# Mutating an antibody against a Campylobacterales rhodanese domain

The target is a rhodanese domain-containing protein from Campylobacterales: MLDLGALKSLSTEEFEQKQAEGFAVIDVRRNDEWEQYGIIEGSHKITFFDESGGYDIDKFLAAFSKIVTSKEQPFILVCAHARRTKSIGEFMSLKLNYENIYELEGGINWGWIDKGYQTINP

The starting antibody Fv, numbered sequentially along each chain: VH: QVQLVQSGAEVKKPGASVKVSCKASGYTFTRHLYNWVRQAPGQGLEWMGEIGPSFGYTYYDEKFQGRVTMTRDTSISTAYMELSRLRSDDTAVYYCARDSGSFDFPMAYWGQGTTVTVSS VL: DIQMTQSPSFLSASVGDRVTITCRASQSVSDGLAWYQQKPEKAPKRLIYKASSLQSGVPSRFSGSGSGTEFTLTISSLQPEDFATYYCQQSYSYPFTFGQGTKLEIK

In silico complex, binder last:
Amino acid sequence: MLDLGALKSLSTEEFEQKQAEGFAVIDVRRNDEWEQYGIIEGSHKITFFDESGGYDIDKFLAAFSKIVTSKEQPFILVCAHARRTKSIGEFMSLKLNYENIYELEGGINWGWIDKGYQTINP
Amino acid sequence: QVQLVQSGAEVKKPGASVKVSCKASGYTFTRHLYNWVRQAPGQGLEWMGEIGPSFGYTYYDEKFQGRVTMTRDTSISTAYMELSRLRSDDTAVYYCARDSGSFDFPMAYWGQGTTVTVSS
Amino acid sequence: DIQMTQSPSFLSASVGDRVTITCRASQSVSDGLAWYQQKPEKAPKRLIYKASSLQSGVPSRFSGSGSGTEFTLTISSLQPEDFATYYCQQSYSYPFTFGQGTKLEIK
């Protein structure tokens, strides 16, 4: 059974609609991934996990809170394949009580690039 | 060096439960996700489910839904798989496996396996 | 669920041969495909991930190719230690699924 709290998965079409409505898009990948694959235009680049799976919650939140300023403000998490965003969304929902958390189904690689959508230089 | 050491062989009667442990060493346990896979004698590999990092979200194959529970104890770096209401066709070797570090491509490193025999 | 079908189920070959094993998915798994080697009484060992990325420590005679629904594992020059059962596995969508296996026997 998958219980990720408030985290919801968006199809590519739903993602486009939510971004057009002004939902902040938070790309949680590493710099090397941004350089290799690009980013979805309009994304905010805020790394969560380093290459060894380490993280610093206070550092992440310091950058994140400049973009998402309340627990009710919706936002969309994006990573390569929607695997990191499950862990991050679960944490932000259950421990930090964010209410409107989304991810891109399949992440940028499977849910965007594979479907022929363009990325921009980071 | 990455090591996953599983608990020893178990013999169970139908209707019982078994809890297999998977103890990690050589890395930071909480930074990884774990998958459980079983293999009946002479058969192929069968995926059972995944437990995620952090709070340990779980996803179980439908075949095991309601009978399997995957947990972890971070204080002793150990993942667990418990299978209840055992049947003879649950006789298998049970493996735990860990991702390589990015979460994207699971089952990079495997435990040695735990034989569970269910006999009447 | 995405079904993974391997061919052949059984293969016999000589040392030095080029060996090819095919895996077909019932629907696209993009590059979310891995290959495993399993010897008798041993845990599986990952050889390939992301369809074509070689796992660290795996000999370069192993290679993977394909995307979408068709994938191939190639051993360019078969060695005596390569006799084993080989499995493909998709991690594109839950539930993750394995092919039925290909047993490789060396003459």
């Amino acid at each position: 059974m998958l219980d990720l709290g408030a985290l919801k998965s968006l199809s590519t079409e739903e993602f486009e609609q939510k971004q057009a409505e002004g939902f902040a898009v938070i790309d949680v990948r590493r710099n090397d991934e941004w350089e290799q694959y690009g980013i979805i235009e309009g994304s905010h680049k805020i790394t969560f996990f380093d290459e060894s799976g380490g993280y610093d919650i206070d550092k992440f939140l310091a950058a994140f809170s400049k973009i998402v300023t309340s627990k009710e403000q919706p936002f969309i998490l994006v990573c390569a394949h929607a695997r990191r965003t499950k862990s991050i969304g679960e944490f932000m929902s259950l421990k930090l009580n964010y209410e409107n958390i989304y991810e891109l189904e399949g992440g940028i690689n499977w849910g965007w690039i594979d479907k022929g959508y363009q990325t921009i230089n980071p | 060096q990455v090591q996953l050491v599983q608990s020893g062989a178990e013999v169970k009667k139908p209707g019982a439960s078994v809890k297999v442990s998977c103890k990690a060493s050589g890395y930071t346990f909480t930074r990884h996700l774990y998958n459980w896979v079983r293999q009946a004698p002479g058969q192929g590999l069968e995926w059972m489910g995944e437990i995620g990092p952090s709070f340990g979200y779980t996803y179980y194959d439908e075949k095991f839904q309601g009978r399997v529970t995957m947990t972890r104890d971070t204080s002793i770096s150990t993942a667990y798989m418990e299978l209840s209401r055992l049947r003879s066709d649950d006789t298998a070797v049970y493996y735990c496996a860990r991702d390589s570090g990015s979460f994207d491509f699971p089952m990079a490193y495997w435990g040695q396996g735990t034989t569970v025999t269910v006999s009447s | 669920d995405i079904q993974m079908t391997q061919s052949p189920s059984f293969l016999s070959a000589s040392v030095g041969d080029r060996v090819t094993i095919t895996c077909r998915a019932s629907q696209s798994v993009s590059d979310g495909l891995a290959w495993y080697q399993q010897k008798p009484e041993k845990a599986p060992k990952r050889l390939i991930y992301k369809a074509s990325s070689l796992q660290s420590g795996v000999p370069s005679r192993f290679s993977g190719s394909g995307s979408g629904t068709e994938f191939t594992l190639t051993i360019s020059s078969l060695q005596p230690e390569d006799f084993a059962t080989y499995y493909c596995q998709q991690s594109y969508s839950y539930p993750f699924t394995f092919g039925q296996g290909t047993k490789l026997e060396i003459k």

All structures and binding effects here are predicted, not measured, and may be mistaken.

## Heavy S54→L

Compared with the starting antibody, heavy S54→L produces tighter predicted binding. Serine hydrogen-bonds to target S87, whereas leucine nestles among target F48, Y55, S87 and F91. Covering this largely aromatic patch probably outweighs the lost bond. This design becomes the template, the best so far and the base for further mutations.

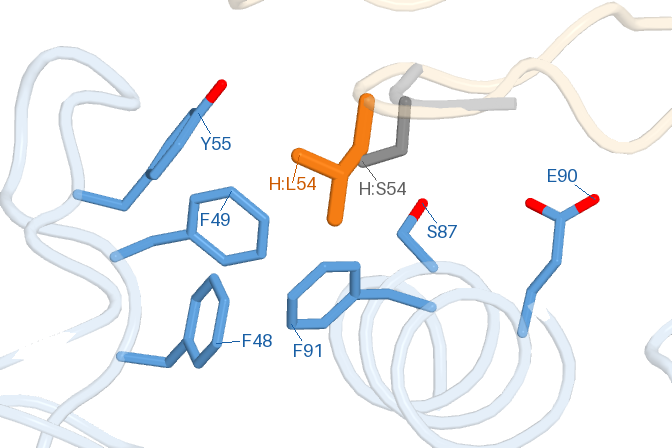
Heavy S54→L by target F48, Y55, S87 and F91, with the old side chain gray, the new one orange and the target blue. In every panel, a dashed line is a polar contact in that particular model; the text goes by what most predictions agree on, which may be fewer bonds.

## Light S30→H

The light S30→H variant keeps about the same predicted affinity. Both residues lie against target W110 and hydrogen-bond to target D114. Histidine's extra contact with D114 seems to add little, so serine stays.

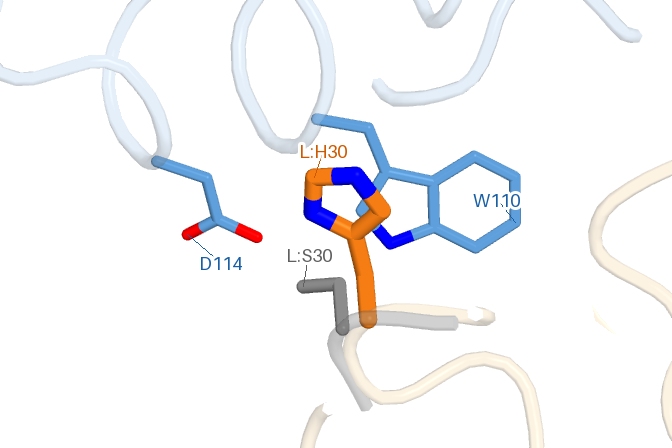
Light S30→H beside target W110 and D114.

## Light S91→T

Light S91→T makes the modelled antibody bind much as before. Either side chain only grazes target W110, and the template is unchanged.

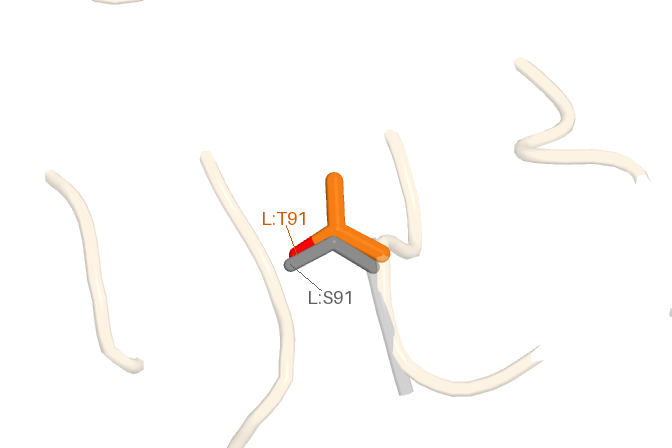
Light S91→T, with no target residue near enough to draw.

## Heavy E50→Q, light G32→F and light F96→D

Together, heavy E50→Q, light G32→F and light F96→D seem to hurt predicted binding badly. The salt bridge to target R83 passes from heavy E50 to light D96, and the light S91 backbone gains a hydrogen bond to R83. Light F32 now leans on target H81, while heavy F105 loses that contact. The new ring may crowd the site, but no mutation can be blamed individually. All three are dropped.

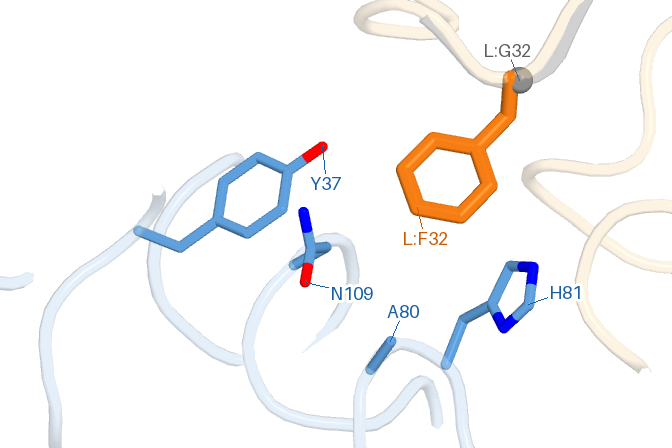
Light G32→F near target Y37, A80, H81 and N109, with the old binder overlaid on the new pose.

## Heavy G101→T

Here's what heavy G101→T does: it leaves computed affinity essentially unchanged. Glycine skims target E51, S52 and G53, and threonine only brushes E51. The template keeps glycine.

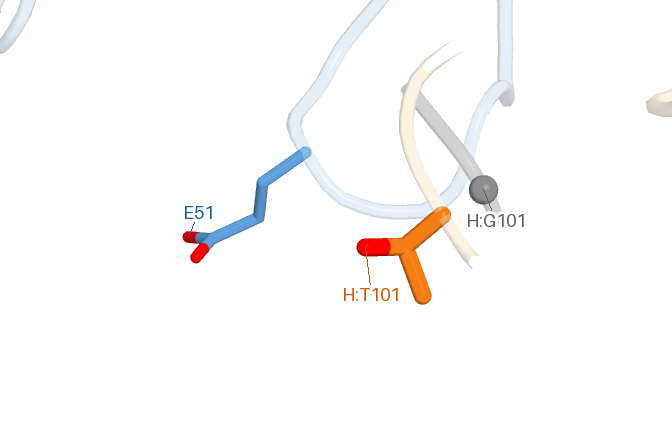
Heavy G101→T next to target E51.

## Light D31→N

Against the template, light D31→N produces roughly equivalent predicted binding. Asparagine preserves the hydrogen bond to target W110, suggesting that the negative charge is dispensable. Light K50 loses its bond to target Y37 at no evident net cost. Aspartate stays.

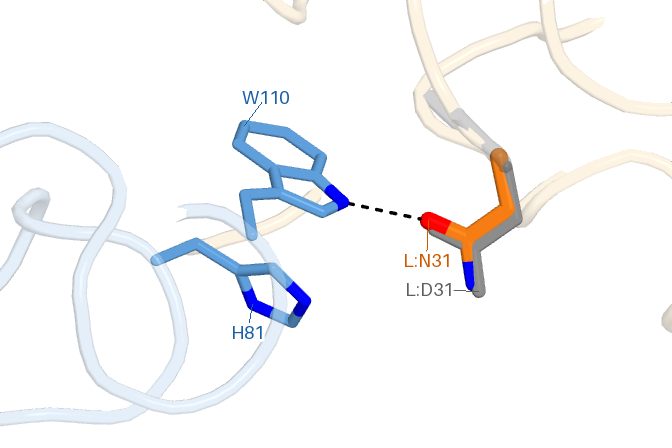
Light D31→N with target H81 and W110.

## Heavy L54→K

The heavy L54→K variant loses predicted affinity. Lysine touches and hydrogen-bonds to target Y55, but gives up leucine's packing with target F48, S87 and F91. A charged tip is probably a poor match for this greasy patch, and leucine remains.

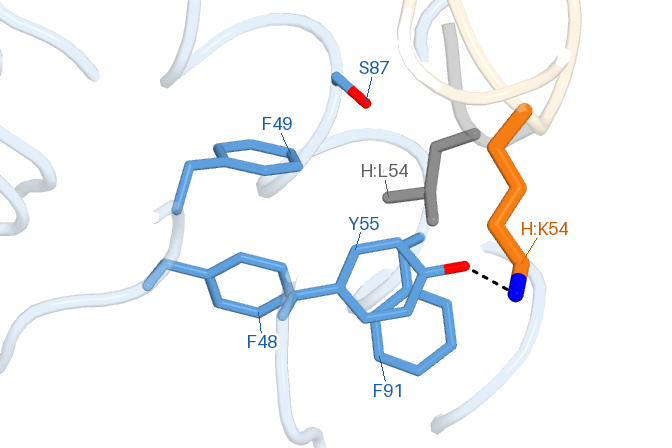
Heavy L54→K among target F48, F49, Y55, S87 and F91.

## Heavy F55→M and light F96→Y

Heavy F55→M with light F96→Y is predicted to make the antibody bind better. In the template, heavy F55 rests on target F91 and K95; the more flexible methionine lies along E90, F91 and L94.

Light F96 simply touches target R83, while tyrosine, with its added hydroxyl, hydrogen-bonds to it. The backbones of light S91 and Y92 also bond to R83, and heavy E50 loses its salt bridge. Either site could account for the gain, and both mutations enter the template.

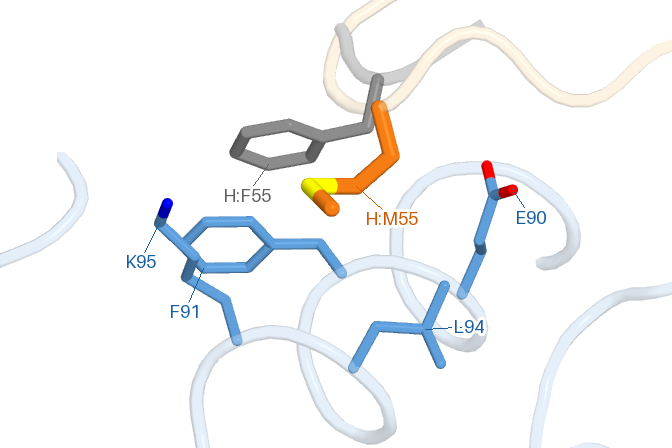
Heavy F55→M alongside target E90, F91, L94 and K95.

## Heavy R31→Y and light D31→G

Pairing heavy R31→Y with light D31→G appears to weaken modelled binding severely. Tyrosine keeps arginine's contacts with target G53 and G54 and adds S52 and Y55, but glycine forfeits the hydrogen bond to target W110.

Elsewhere, light Y92 and Y96 lose their bonds to target R83, as does light K50 to target Y37. New bonds from heavy S102 to target R30 and light S91 to R83 do not compensate. Since asparagine is tolerated at light 31, losing the W110 bond is a plausible cause, though it is not tested alone. Neither mutation is kept.

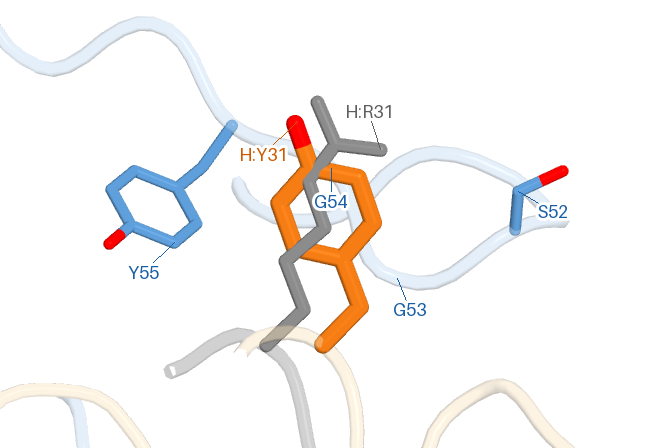
Heavy R31→Y by target S52, G53, G54 and Y55.

## Heavy R31→Q and Y57→A

Here's what heavy R31→Q and Y57→A do together: they lower predicted affinity. Glutamine touches target G53 and G54 just as arginine does. Alanine, however, gives up tyrosine's packing with target L2, L4, K86 and S87, along with a backbone hydrogen bond to E90. Heavy L54 and Y59 pick up contacts, but the missing ring probably matters more. The template stands.

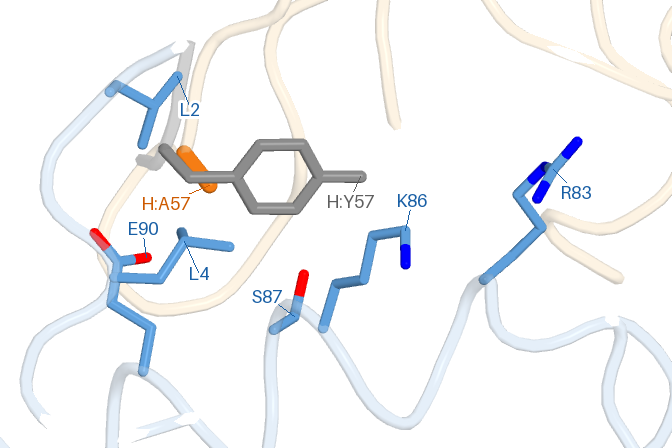
Heavy Y57→A amid target L2, L4, K86, S87 and E90.

## Heavy R31→N, G101→S and F103→D

Relative to the template, heavy R31→N, G101→S and F103→D produce tighter computed binding. Asparagine trades contacts with target G53 and G54 for Y55, and serine settles against target S52. Aspartate has no lasting contact, although the phenylalanine it replaces touches target F49 and R84.

The benefit may come from the loop around it resettling. Heavy S102 gains a backbone hydrogen bond to target R30 and contact with E51. Heavy D104 no longer sits near the like-charged target E33, though it loses packing with H81. Heavy L54 also reaches target I88. The credit cannot be divided, and all three mutations join the template.

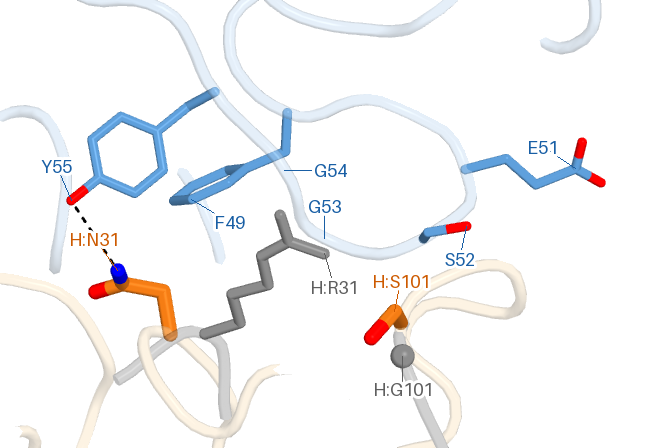
Heavy R31→N and G101→S near target F49, E51, S52, G53, G54 and Y55.

## Light Y92→W

The light Y92→W variant roughly holds its predicted affinity. Both rings rest against target W110, and the larger one finds no new partner. Tyrosine stays.

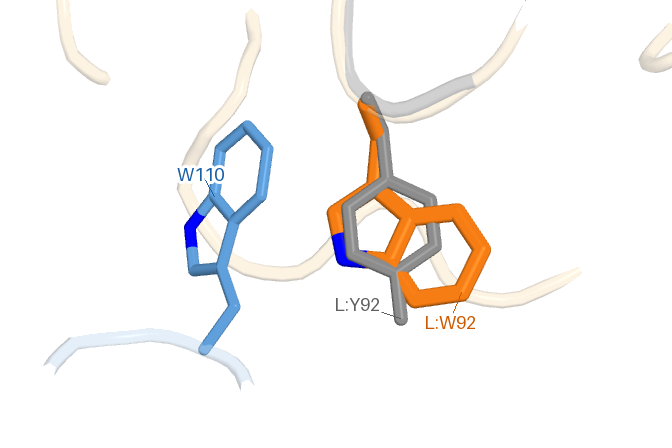
Light Y92→W against target W110.

## Heavy L33→Y and L54→W

Heavy L33→Y plus L54→W makes the modelled antibody bind worse. Tyrosine turns a faint touch on target R83 into packing, with hydrogen bonds to the R83 backbone and target S87. Tryptophan retains leucine's partners and adds a bond to target Y55, and heavy E50 regains its salt bridge.

However, heavy Y57 loses contact with target S87 and its backbone bond to E90, and heavy S102 loses its bond to target R30. The added bulk may displace useful neighbors, but the contacts alone do not settle it. Both mutations are discarded.

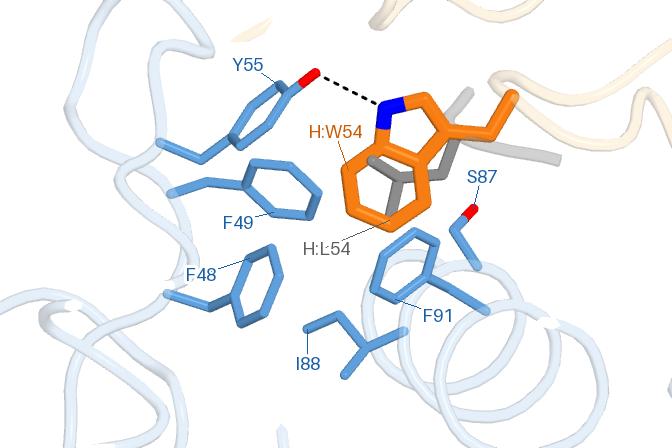
Heavy L54→W among target F48, F49, Y55, S87, I88 and F91.

## Heavy P53→D, Y57→S and S101→R

The combination of heavy P53→D, Y57→S and S101→R seems to matter little for predicted binding. Aspartate hydrogen-bonds to target S87, where proline only makes contact. Serine still touches target L2 and bonds to E90, but loses tyrosine's other packing. Arginine extends beyond target S52 to F49 and G53, with a backbone bond to R30. Gains and losses may cancel, and the template is retained.

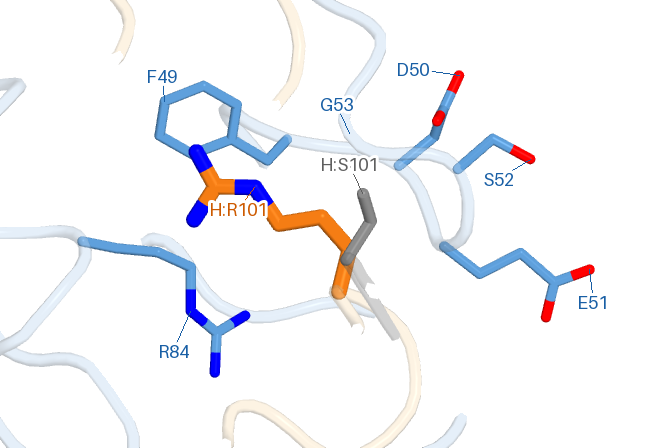
Heavy S101→R near target F49, E51, S52, G53 and R84.

## Heavy S102→D

What does heavy S102→D do? It keeps predicted affinity about level. Both residues touch target E51 and bond to target R30 through the backbone, which needs no particular side chain. Serine stays.

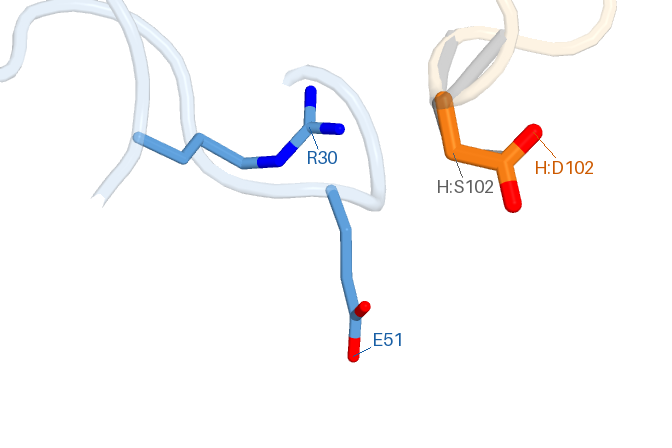
Heavy S102→D with target R30 and E51.

## Heavy N31→F and P106→L

Compared with the template, heavy N31→F and P106→L produce looser predicted binding. Phenylalanine spreads from target Y55 onto F48, F49, S87 and F91, and leucine presses on target R83, which proline hardly reaches. The antibody shifts, and heavy L54 leaves F48, F49 and Y55 while gaining target E90. Heavy F31 and L54 may be competing for one patch. Neither mutation is adopted.

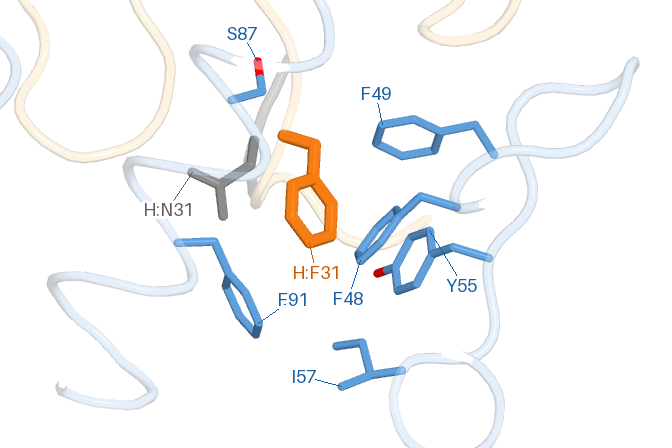
Heavy N31→F by target F48, F49, Y55, S87 and F91, with the old binder overlaid on the new pose.

## The resulting antibody

The best design carries heavy R31→N, S54→L, F55→M, G101→S and F103→D, plus light F96→Y. It is predicted to bind far better than the starting antibody, and its interface is modelled with confidence.

Its sequence: VH: QVQLVQSGAEVKKPGASVKVSCKASGYTFTNHLYNWVRQAPGQGLEWMGEIGPLMGYTYYDEKFQGRVTMTRDTSISTAYMELSRLRSDDTAVYYCARDSSSDDFPMAYWGQGTTVTVSS VL: DIQMTQSPSFLSASVGDRVTITCRASQSVSDGLAWYQQKPEKAPKRLIYKASSLQSGVPSRFSGSGSGTEFTLTISSLQPEDFATYYCQQSYSYPYTFGQGTKLEIK

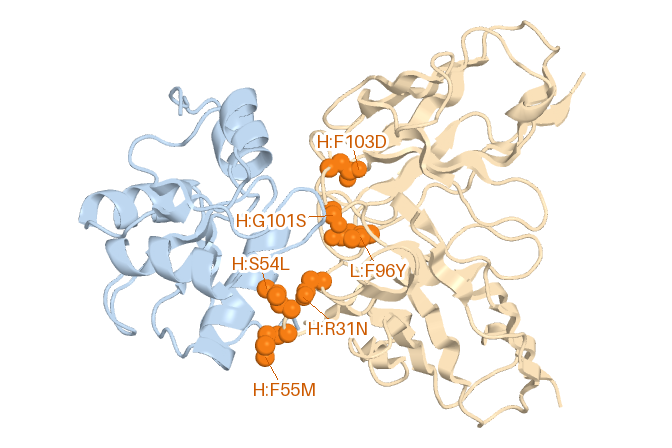
The final complex, with the target pale blue, the antibody pale orange and the mutated side chains as orange spheres.

## What this target wants

Most clearly, the predictions favor a medium-sized hydrophobic side chain at heavy 54, against target F48, F49, Y55, I88 and F91. Leucine outperforms both serine and lysine there. Evidence from combined mutations supports methionine at heavy 55 and tyrosine at heavy 57, although serine at 57 is tolerated alongside other changes.

Polar contacts carry much of the remaining interface. In the best model, light Y96 and S91 hydrogen-bond to target R83, acidic heavy D104 pairs with target R84, and the heavy S102 backbone bonds to target R30. Small polar residues at heavy 31, 101 and 103 are favored as a set. Target W110 is suited by an aromatic ring at light 92 and a hydrogen-bonding aspartate or asparagine at light 31.

The predictions argue against lysine at heavy 54, and against the combinations that strip heavy 57 to alanine or light 31 to glycine. Designs that add rings at heavy 31, 33 or 54 or light 32 also fare worse, always with other mutations present. An extra contact is best weighed against the contacts it displaces.